Interviewer: The target is the biotin-requiring enzyme from Roseovarius lutimaris, possibly one domain of it. Target sequence: MVGTFYSRPSPDEPEFVSVGTQVEIGTPVCIIEVTKLFTTIESTKAGTVKAILAEDGQLVDYGQALFVID
The starting binder is a nanobody, numbered straight along the chain: QVQLQESGGGLVQAGDSLRLSCAASGRISSNYTMGWFRQAPGKEREFVAASTPPPVVTDSVKGRFTISRNNAKNTVYLQMNSLKPEDTAVYYCVAQRMYYVDGVIILGPPDYWGQGTQVTVSS

Predicted starting complex, target first:
């Protein structure tokens, strides 16, 4: 168990991406929080988001797959 | 180069189970994970499952499909339970590179594709 997955920058804002969103290298896709330290995860590939493998507020582990970009 | 060969497809009725297998020839780098995509007629191919640790499946098959791996045989399996007509597709075994970003993985486009095996679920 590593941190909390957030699909949006804040509760009042839209999600970073949805299935079908086109992304580029550097496009923000989620935030991971560990003890009030917030890290924005950015895509390492250009392409289409084919799957989002975690839900907003879900605890996620080190090494867990979160996104499929195709 | 690595070749992927699927088996286990067929015609079944809704509610049935089916198990797909995929054997890889040659070594797959530890930076890759084996998994499954599928393509229904007239639709784009879509992600189904990856044998990452932990294994992951797409939302529409959670609770019904399970992916497992036999490392000694270089083989992954897709156990498909409670099949629905909407699961009808050609199922492709794939190998995708795992990209580590701050301790989590983004799965990239498949670099290796099998020939595909047809799964047809009739009502």
């Amino acid at each position: 168990m590593v941190g909390t997955f957030y699909s949006r920058p804040s509760p009042d804002e839209p999600e970073f991406v949805s299935v079908g969103t086109q992304v580029e290298i550097g496009t923000p896709v989620c935030i991971i929080e560990v003890t009030k330290l917030f890290t924005t995860i950015e895509s390492t590939k250009a392409g289409t988001v084919k799957a989002i493998l975690a839900e907003d507020g879900q605890l996620v582990d080190y090494g867990q797959a979160l996104f499929v970009i195709d | 180069q690595v070749q992927l060969q699927e088996s286990g497809g067929g015609l079944v009725q809704a509610g049935d189970s089916l198990r797909l297998s995929c054997a890889a020839s040659g070594r797959i780098s530890s930076n890759y994970t084996m998994g499954w995509f599928r393509q229904a007629p007239g639709k784009e191919r879509e992600f189904v499952a990856a044998s990452t640790p932990p294994p992951v499946v797409t939302d529409s098959v959670k609770g019904r499909f399970t992916i497992s791996r036999n490392n000694a045989k270089n083989t992954v399996y897709l156990q498909m339970n409670s099949l629905k007509p909407e699961d009808t597709a050609v199922y492709y075994c794939v190998a995708q590179r795992m990209y580590y970003v701050d301790g989590v993985i983004i799965l990239g486009p498949p670099d290796y594709w099998g020939q595909g095996t047809q799964v047809t679920v009739s009502s």
Every structure and every effect on binding discussed here comes from computational prediction, not from a laboratory measurement. Would you expect Gly103Ile/Pro109His to destabilise the binder–target complex?

Designer: Both residues sit in CDR3. Gly103 shares a backbone-to-backbone hydrogen bond with target Gly63, and Pro109 rests against target Asp70. Yes, the complex is likely destabilised, and plainly so. The prediction gives no dependable placement for the new side chains, so their contacts can't be read. One possible reason is that isoleucine brings bulk to a spot where glycine has no side chain, though histidine may share the blame. The start remains the reference.

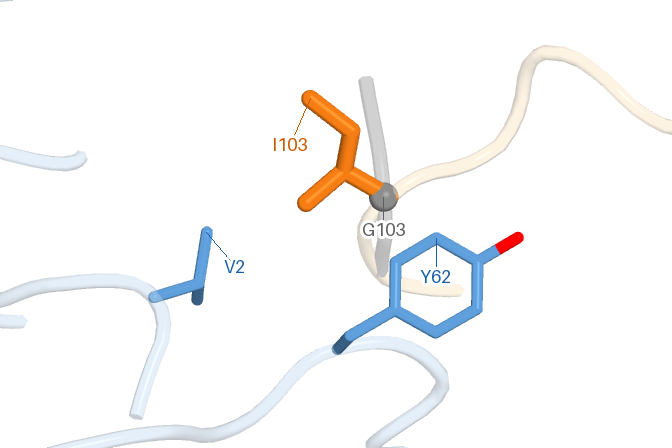
Close-up of Gly103Ile, with the old side chain gray, the new one orange and target residues Val2 and Tyr62 blue. Only one of the repeated predictions is pictured each time, with dashes for its possible hydrogen bonds; only those that persist from model to model count as bonds in the text.

Interviewer: Kindly let me know what you would expect Gly103Ala/Pro110Asp to do to the strength of binding, if anything.

Designer: Gly103 has the same backbone bond to target Gly63, while Pro110 only grazes target Asp70. Probably weaken it, by a clear margin. Again the variant's contacts can't be trusted. Aspartate placed near target Asp70 puts two negative charges close together, which may contribute, but the small step to alanine can't be cleared either. The reference is unchanged.

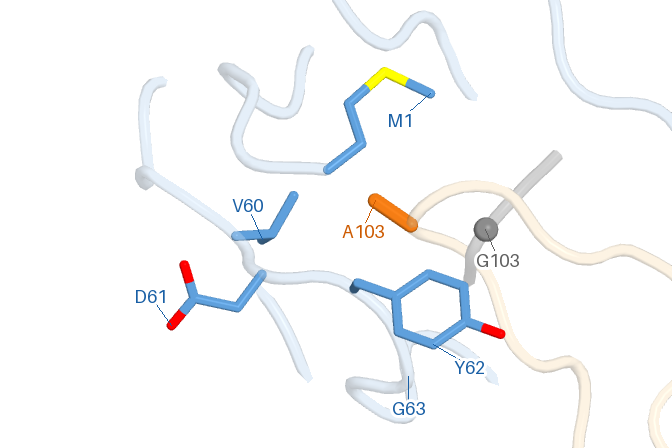
Close-up of Gly103Ala near target residues Asp61, Tyr62 and Gly63.

Interviewer: Is the Gly103Ser/Leu107Tyr variant worse at binding the target than the running best?

Designer: Leu107, also in CDR3, packs against target Ala65 and Val68, and its backbone bonds with the backbones of target Phe67 and Ile69. Gly103 makes its usual backbone bond to target Gly63. Yes, it is predicted to be worse, by a large margin. No settled pose shows what replaces those contacts. Tyrosine is larger and more polar than leucine, which may suit the greasy patch at Ala65 and Val68 less well. The reference stays.

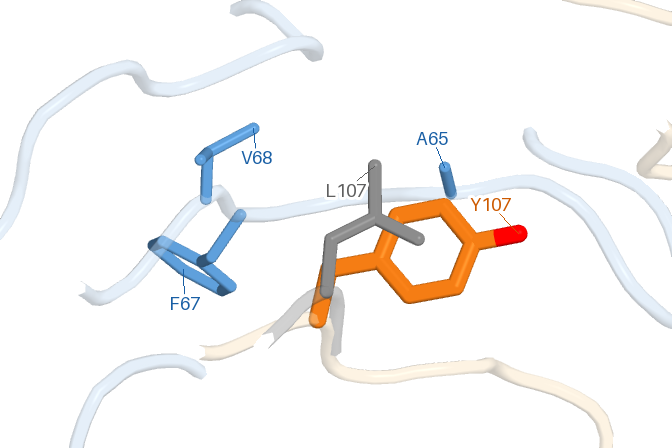
Close-up of Leu107Tyr near target residues Ala65, Phe67 and Val68.

Interviewer: What happens to binding in the Gly103Tyr/Leu107Tyr variant?

Designer: The same two positions are involved: Gly103 with its backbone link to target Gly63, and Leu107 against target Ala65 and Val68. It likely goes down, plainly. The new contacts are again unresolved. Two bulky aromatic side chains now replace a glycine and a leucine, so crowding is a reasonable guess, without showing which one matters more. The reference doesn't move.

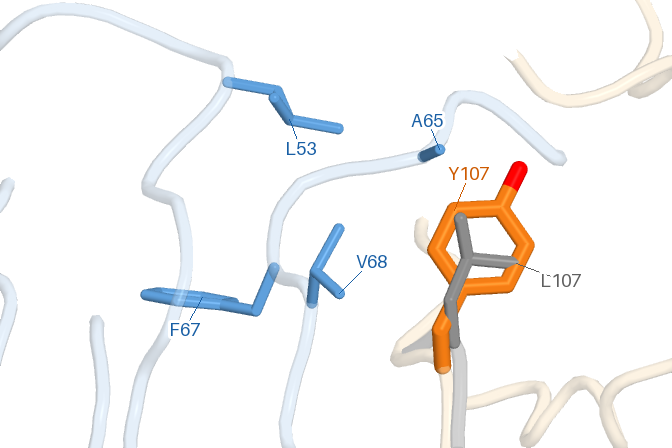
Close-up of Leu107Tyr, here paired with Gly103Tyr, near target residues Leu53, Ala65, Phe67 and Val68.

Interviewer: What would you expect if Tyr100Gly/Leu107Ile were applied to the binder and then tested against the target?

Designer: Tyr100, in CDR3, has no steady contact with the target. Leu107 packs on target Ala65 and Val68 and adds backbone bonds to Phe67 and Ile69. Expect weaker binding, likely by a clear step. The variant's pose is too uncertain to interpret. Isoleucine is as greasy as leucine but branches differently, so shape may matter at 107. Glycine at 100 could also loosen the loop, and the pair can't be separated. The reference is kept.

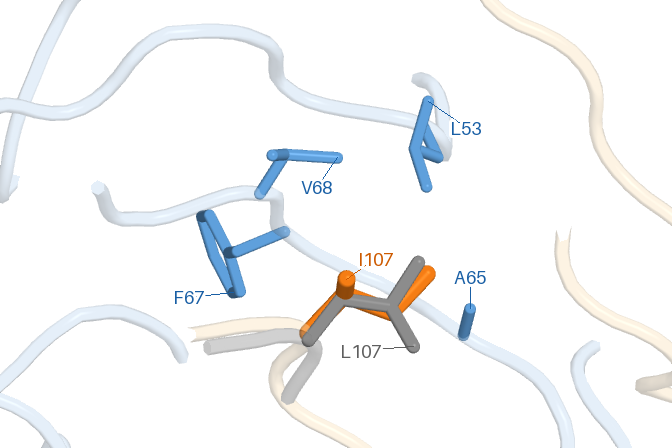
Close-up of Leu107Ile near target residues Leu53, Ala65, Phe67 and Val68.

Interviewer: Is the Ile105Gly/Ile106Tyr variant predicted to be the better binder here?

Designer: These neighbours carry much of the CDR3 contact. Ile105 packs on target Gly63 and Ala65, with backbone bonds to Gln64 and Leu66; Ile106 packs on target Ser43, Phe67 and Ile69. No, it is predicted worse, and by a lot. Nothing reliable can be said about the new contacts. Glycine takes away the whole greasy side chain at 105, a likely part of the loss, with tyrosine at 106 a second suspect. The reference stands.

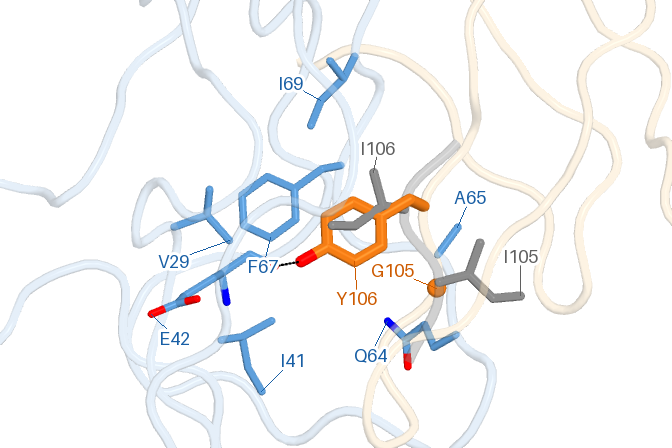
Close-up of Ile105Gly and Ile106Tyr near target residues Ser-free strand positions Ile41, Gln64, Ala65, Phe67 and Ile69.

Interviewer: Would you expect Ile105Glu/Leu107Trp to destabilise the binder–target complex?

Designer: Ile105 lies on target Gly63 and Ala65, and Leu107 on target Ala65 and Val68; both also bond through their backbones to the target's. Yes, the complex is likely destabilised, severely. The model finds no firm arrangement for the variant. Glutamate puts a charge where a greasy side chain was packed, and tryptophan is much larger than leucine. Either could hurt. The reference is the same as before.

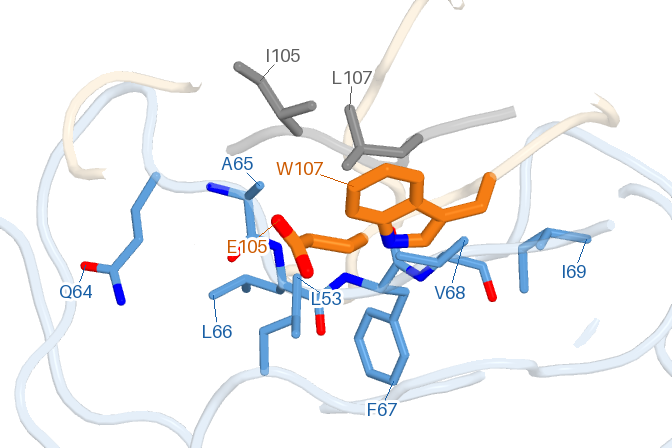
Ile105Glu and Leu107Trp laid onto the earlier design's pose, near target residues Gln64, Ala65, Phe67 and Val68.

Interviewer: Kindly let me know what you would expect Gly103Glu/Ile105Leu to do to the strength of binding, if anything.

Designer: Gly103 offers its backbone to target Gly63, and Ile105 covers target Gly63 and Ala65. Probably weaken it, with a large predicted drop. The altered contacts remain unclear. Leucine keeps the greasy character at 105, so the bulky, charged glutamate at 103 looks the likelier problem, but that is an inference from chemistry alone. The reference is still the starting design.

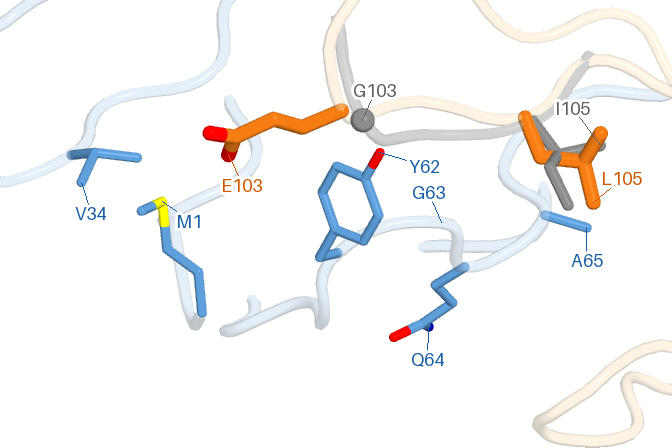
Close-up of Gly103Glu and Ile105Leu near target residues Tyr62, Gly63, Gln64 and Ala65.

Interviewer: Is the Tyr100Leu/Asp102Gly variant worse at binding the target than the running best?

Designer: Tyr100 has no steady target contact, while Asp102, also in CDR3, sits against target Thr39 and Ile41. No, it is predicted to be better, by a large margin. Leu100 now packs on target Tyr62, and Gly102 only brushes Ile41. Val56 in CDR2 gives up its contact with target Ala65. Gaining a greasy contact and removing a charge beside Ile41 may both help; their shares are unknown. Both replacements are carried forward in the new reference.

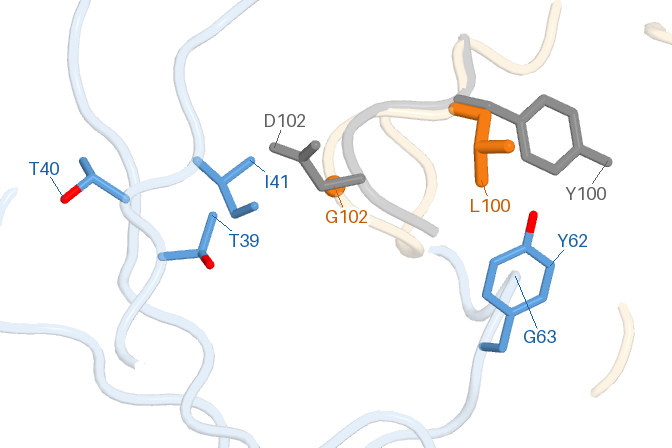
Close-up of Tyr100Leu and Asp102Gly near target residues Thr39, Ile41 and Tyr62.

Interviewer: On that new reference, what happens to binding in the Tyr99Gln/Val104Lys variant?

Designer: Tyr99 lies against target Lys45, and Val104 packs on target Ile41 and Leu66; both are CDR3 residues. It likely goes down, and steeply. No trustworthy pose emerges. Lysine brings a positive charge to a position that faced two greasy target residues, a plausible cause, and losing the aromatic ring at 99 may add to it. The reference keeps Leu100 and Gly102, with Tyr99 and Val104 untouched.

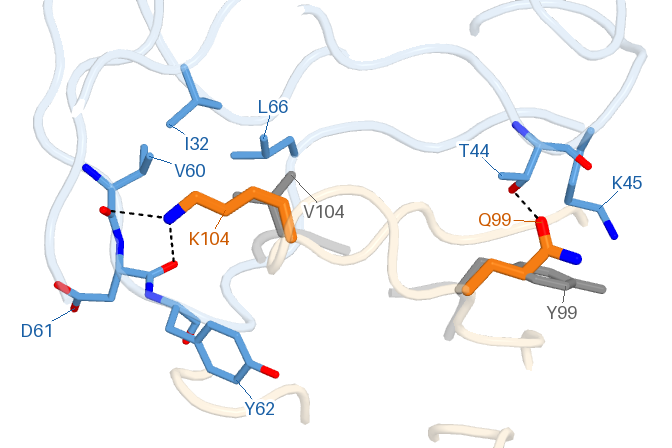
Close-up of Tyr99Gln and Val104Lys near target residues Ile32, Lys45, Tyr62 and Leu66.

Interviewer: What would you expect if Gln96Leu/Val104Ile were applied to the binder and then tested against the target?

Designer: Gln96, at the start of CDR3, just grazes target Val68. Val104 packs on target Ile41 and Leu66. Expect stronger binding, probably by a large margin. Ile104 keeps both contacts and adds target Ile32, while Leu96 still only grazes Val68. Elsewhere, framework Arg45 gains a salt bridge with target Asp70. The slightly larger greasy side chain at 104 may help, but the pair can't be split. Leu96 and Ile104 join Leu100 and Gly102 in the new reference.

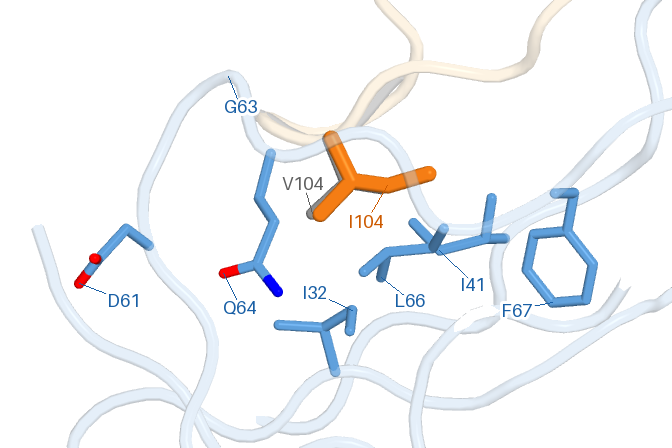
Close-up of Val104Ile near target residues Ile32, Ile41 and Leu66.

Interviewer: Is the Val101Gly/Ile104Pro variant predicted to be the better binder here?

Designer: Val101 packs on target Ile41 and Thr44, and Ile104 on target Ile32, Ile41 and Leu66. No, it is predicted much worse. The replacement contacts can't be made out. Glycine strips away the side chain at 101, and proline is a smaller, more rigid residue than isoleucine, so lost greasy packing is a fair inference. The reference keeps Val101 and Ile104.

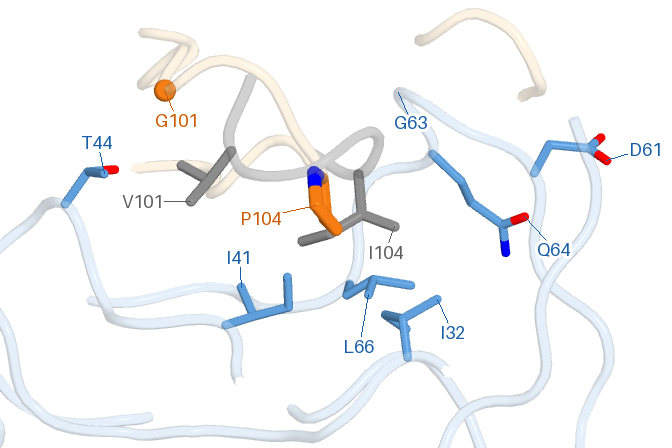
Close-up of Val101Gly and Ile104Pro near target residues Ile32, Ile41, Thr44 and Leu66.

Interviewer: Would you expect Gly102Asp/Ile104Val to destabilise the binder–target complex?

Designer: This pair restores two starting residues. Gly102 barely meets target Ile41, and Ile104 packs on target Ile32, Ile41 and Leu66. Yes, the complex is likely destabilised, by a large margin. Asp102 packs on target Thr39 and Ile41 again, and Val104 loses Ile32. Ile106 gains target Ile69, but Phe37 loses Asp70 and Arg45 loses its backbone bond to Lys50. A charge returning beside Ile41 may be the cost, despite the extra contact. The reference holds.

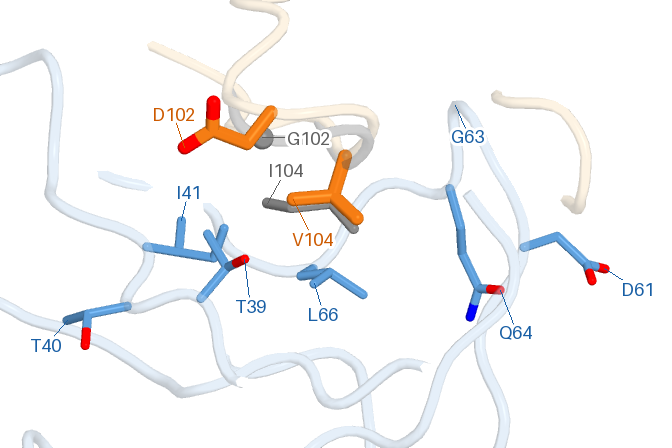
Close-up of Gly102Asp and Ile104Val near target residues Thr39, Ile41 and Leu66.

Interviewer: Kindly let me know what you would expect Val56Ile/Pro109Leu to do to the strength of binding, if anything.

Designer: Val56, in CDR2, packs on target Leu53. Pro109, late in CDR3, now touches target Lys45 as well as Asp70. Probably weaken it, and heavily. The variant has no reliable pose, and the old contacts don't explain so large a drop: both new residues are greasy, and neither can be singled out. The reference keeps Val56 and Pro109.

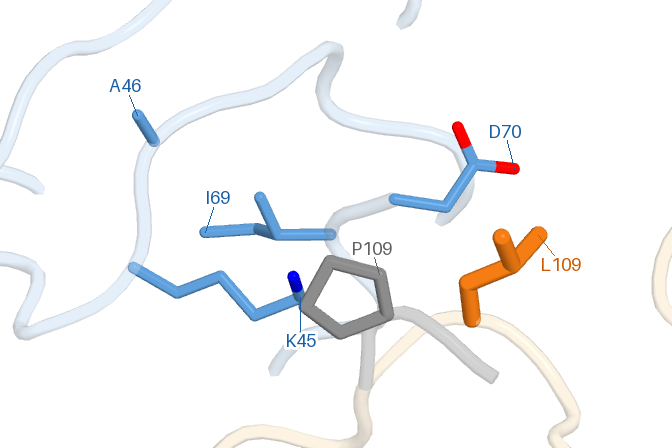
Close-up of Pro109Leu near target residues Lys45, Ile69 and Asp70.

Interviewer: Is the Tyr99Lys/Leu100Pro variant worse at binding the target than the running best?

Designer: Tyr99 packs on target Lys45, and Leu100 on target Tyr62. Yes, it is predicted to be plainly worse. Lys99 merely grazes target Thr44, and Pro100 finds no steady partner. Ile105 picks up Gln64 and Ile106 picks up Ile69, yet Phe37 loses Asp70 and Arg45 loses its salt bridge there. Lysine near target Lys45 sets like charges close together, which probably doesn't help. The reference is unchanged.

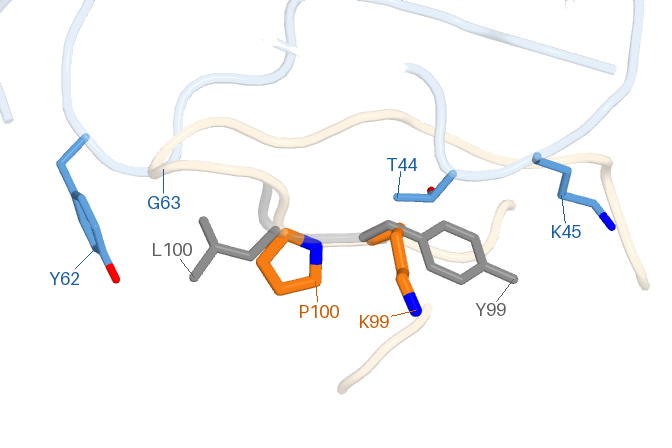
Close-up of Tyr99Lys and Leu100Pro near target residues Thr44, Lys45 and Tyr62.

Interviewer: What happens to binding in the Met98Glu/Ile104Val variant?

Designer: Met98, in CDR3, has no steady target contact; Ile104 packs on target Ile32, Ile41 and Leu66. It likely stays put. Glu98 still touches nothing steadily, and Val104 keeps all three of Ile104's partners. Valine is greasy too, which probably explains why so little changes. With no predicted gain, neither replacement is adopted.

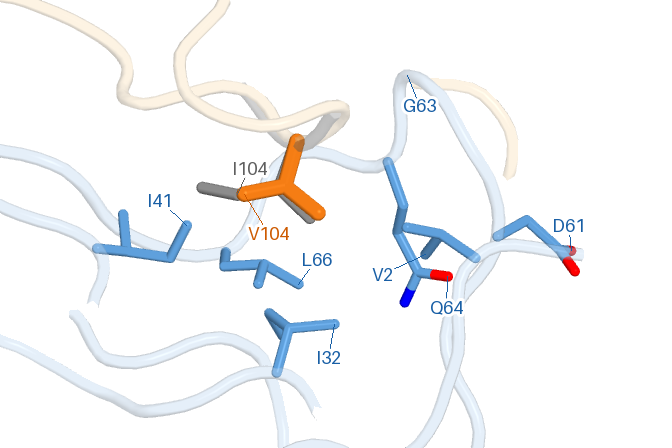
Close-up of Ile104Val near target residues Ile32, Ile41 and Leu66.

Interviewer: What would you expect if Tyr99Trp/Gly102Pro were applied to the binder and then tested against the target?

Designer: Tyr99 packs on target Lys45, and Gly102 lightly touches target Ile41. Expect weaker binding, likely by a large margin. The new contacts can't be resolved. Tryptophan keeps an aromatic ring at 99, so losing aromaticity is not the answer; its extra size or the rigid proline at 102 could be. The reference retains Tyr99 and Gly102.

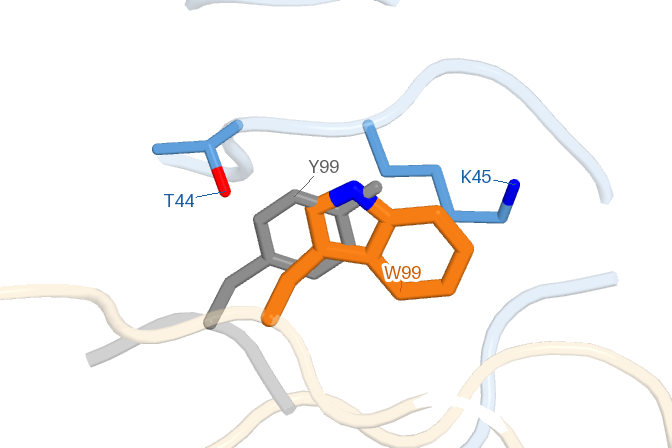
Close-up of Tyr99Trp near target residues Thr44 and Lys45.

Interviewer: Is the Ile104Val/Ile105Tyr variant predicted to be the better binder here?

Designer: Ile104 packs on target Ile32, Ile41 and Leu66. Ile105 covers Gly63 and Ala65, with backbone bonds to Gln64 and Leu66. No, it is predicted comparable. Tyr105 keeps every one of those contacts, while Val104 gives up Ile32. Ile106 gains Ser43, and Leu100 loses Tyr62. Tyrosine's ring can still pack against Ala65, a likely reason it is tolerated. The reference stays as it is.

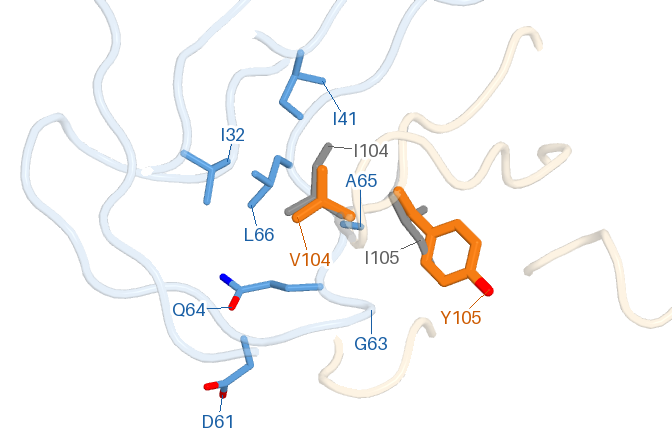
Close-up of Ile104Val and Ile105Tyr near target residues Ile32, Ile41, Ala65 and Leu66.

Interviewer: Would you expect Ile105Asn/Ile106Ser to destabilise the binder–target complex?

Designer: Ile105 has the contacts just described, and Ile106 packs on target Phe67. Yes, the complex is likely destabilised, by a large margin. No dependable pose is available for the variant. Two greasy side chains give way to smaller polar ones, so weaker packing against Ala65 and Phe67 is the natural inference. The reference is not replaced.

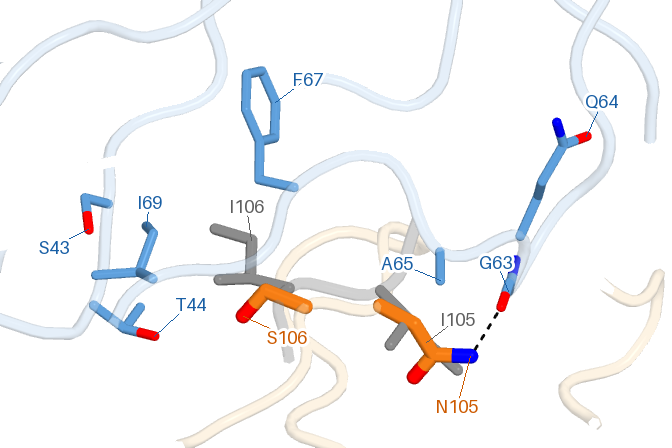
Close-up of Ile105Asn and Ile106Ser near target residues Ser43, Ala65, Phe67 and Ile69.

Interviewer: Which design stands at the end, and what does this target want from a binder?

Designer: The overall best carries Gln96Leu, Tyr100Leu, Asp102Gly and Val104Ile, and is predicted to bind far better than the start. Its sequence: QVQLQESGGGLVQAGDSLRLSCAASGRISSNYTMGWFRQAPGKEREFVAASTPPPVVTDSVKGRFTISRNNAKNTVYLQMNSLKPEDTAVYYCVALRMYLVGGIIILGPPDYWGQGTQVTVSS

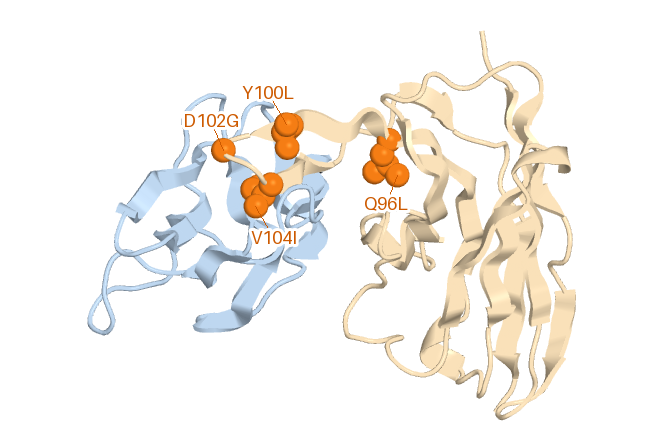
The whole predicted complex, with the target pale blue, the nanobody pale orange and the side chains that differ from the start as orange spheres.

Designer: The predictions favor a mostly greasy CDR3 lying along the target's strand from Gly63 to Asp70. Positions 105, 106 and 107 are its core. At 105, isoleucine works and tyrosine appears tolerated, while the variants with glycine, glutamate or asparagine all fall. Leucine there also fails, but only beside Gly103Glu, so it remains untested on its own. Keep isoleucine at 106 and leucine at 107, where every variant tried is predicted worse, always with a partner change.

Position 103 favors glycine: five different side chains there all accompany losses. Position 104 wants a greasy side chain facing Ile41 and Leu66. Isoleucine and valine look nearly interchangeable, so Leu96 may deserve more of the credit for their shared gain than its faint contact suggests. At 102, glycine looks better than aspartate: restoring the aspartate with Ile104Val is predicted to be costly, whereas Ile104Val in two other pairings changes little.

Leucine at 100 can reach Tyr62, though losing that contact once costs nothing overall. Tyrosine at 99 is the safest choice beside Lys45, and valine at 101 suits Ile41 and Thr44. Val56 and Pro109 are best left alone, with less certainty about why. Above all, the predictions advise against putting charge or small polar groups into the greasy centre, or bulk at 103.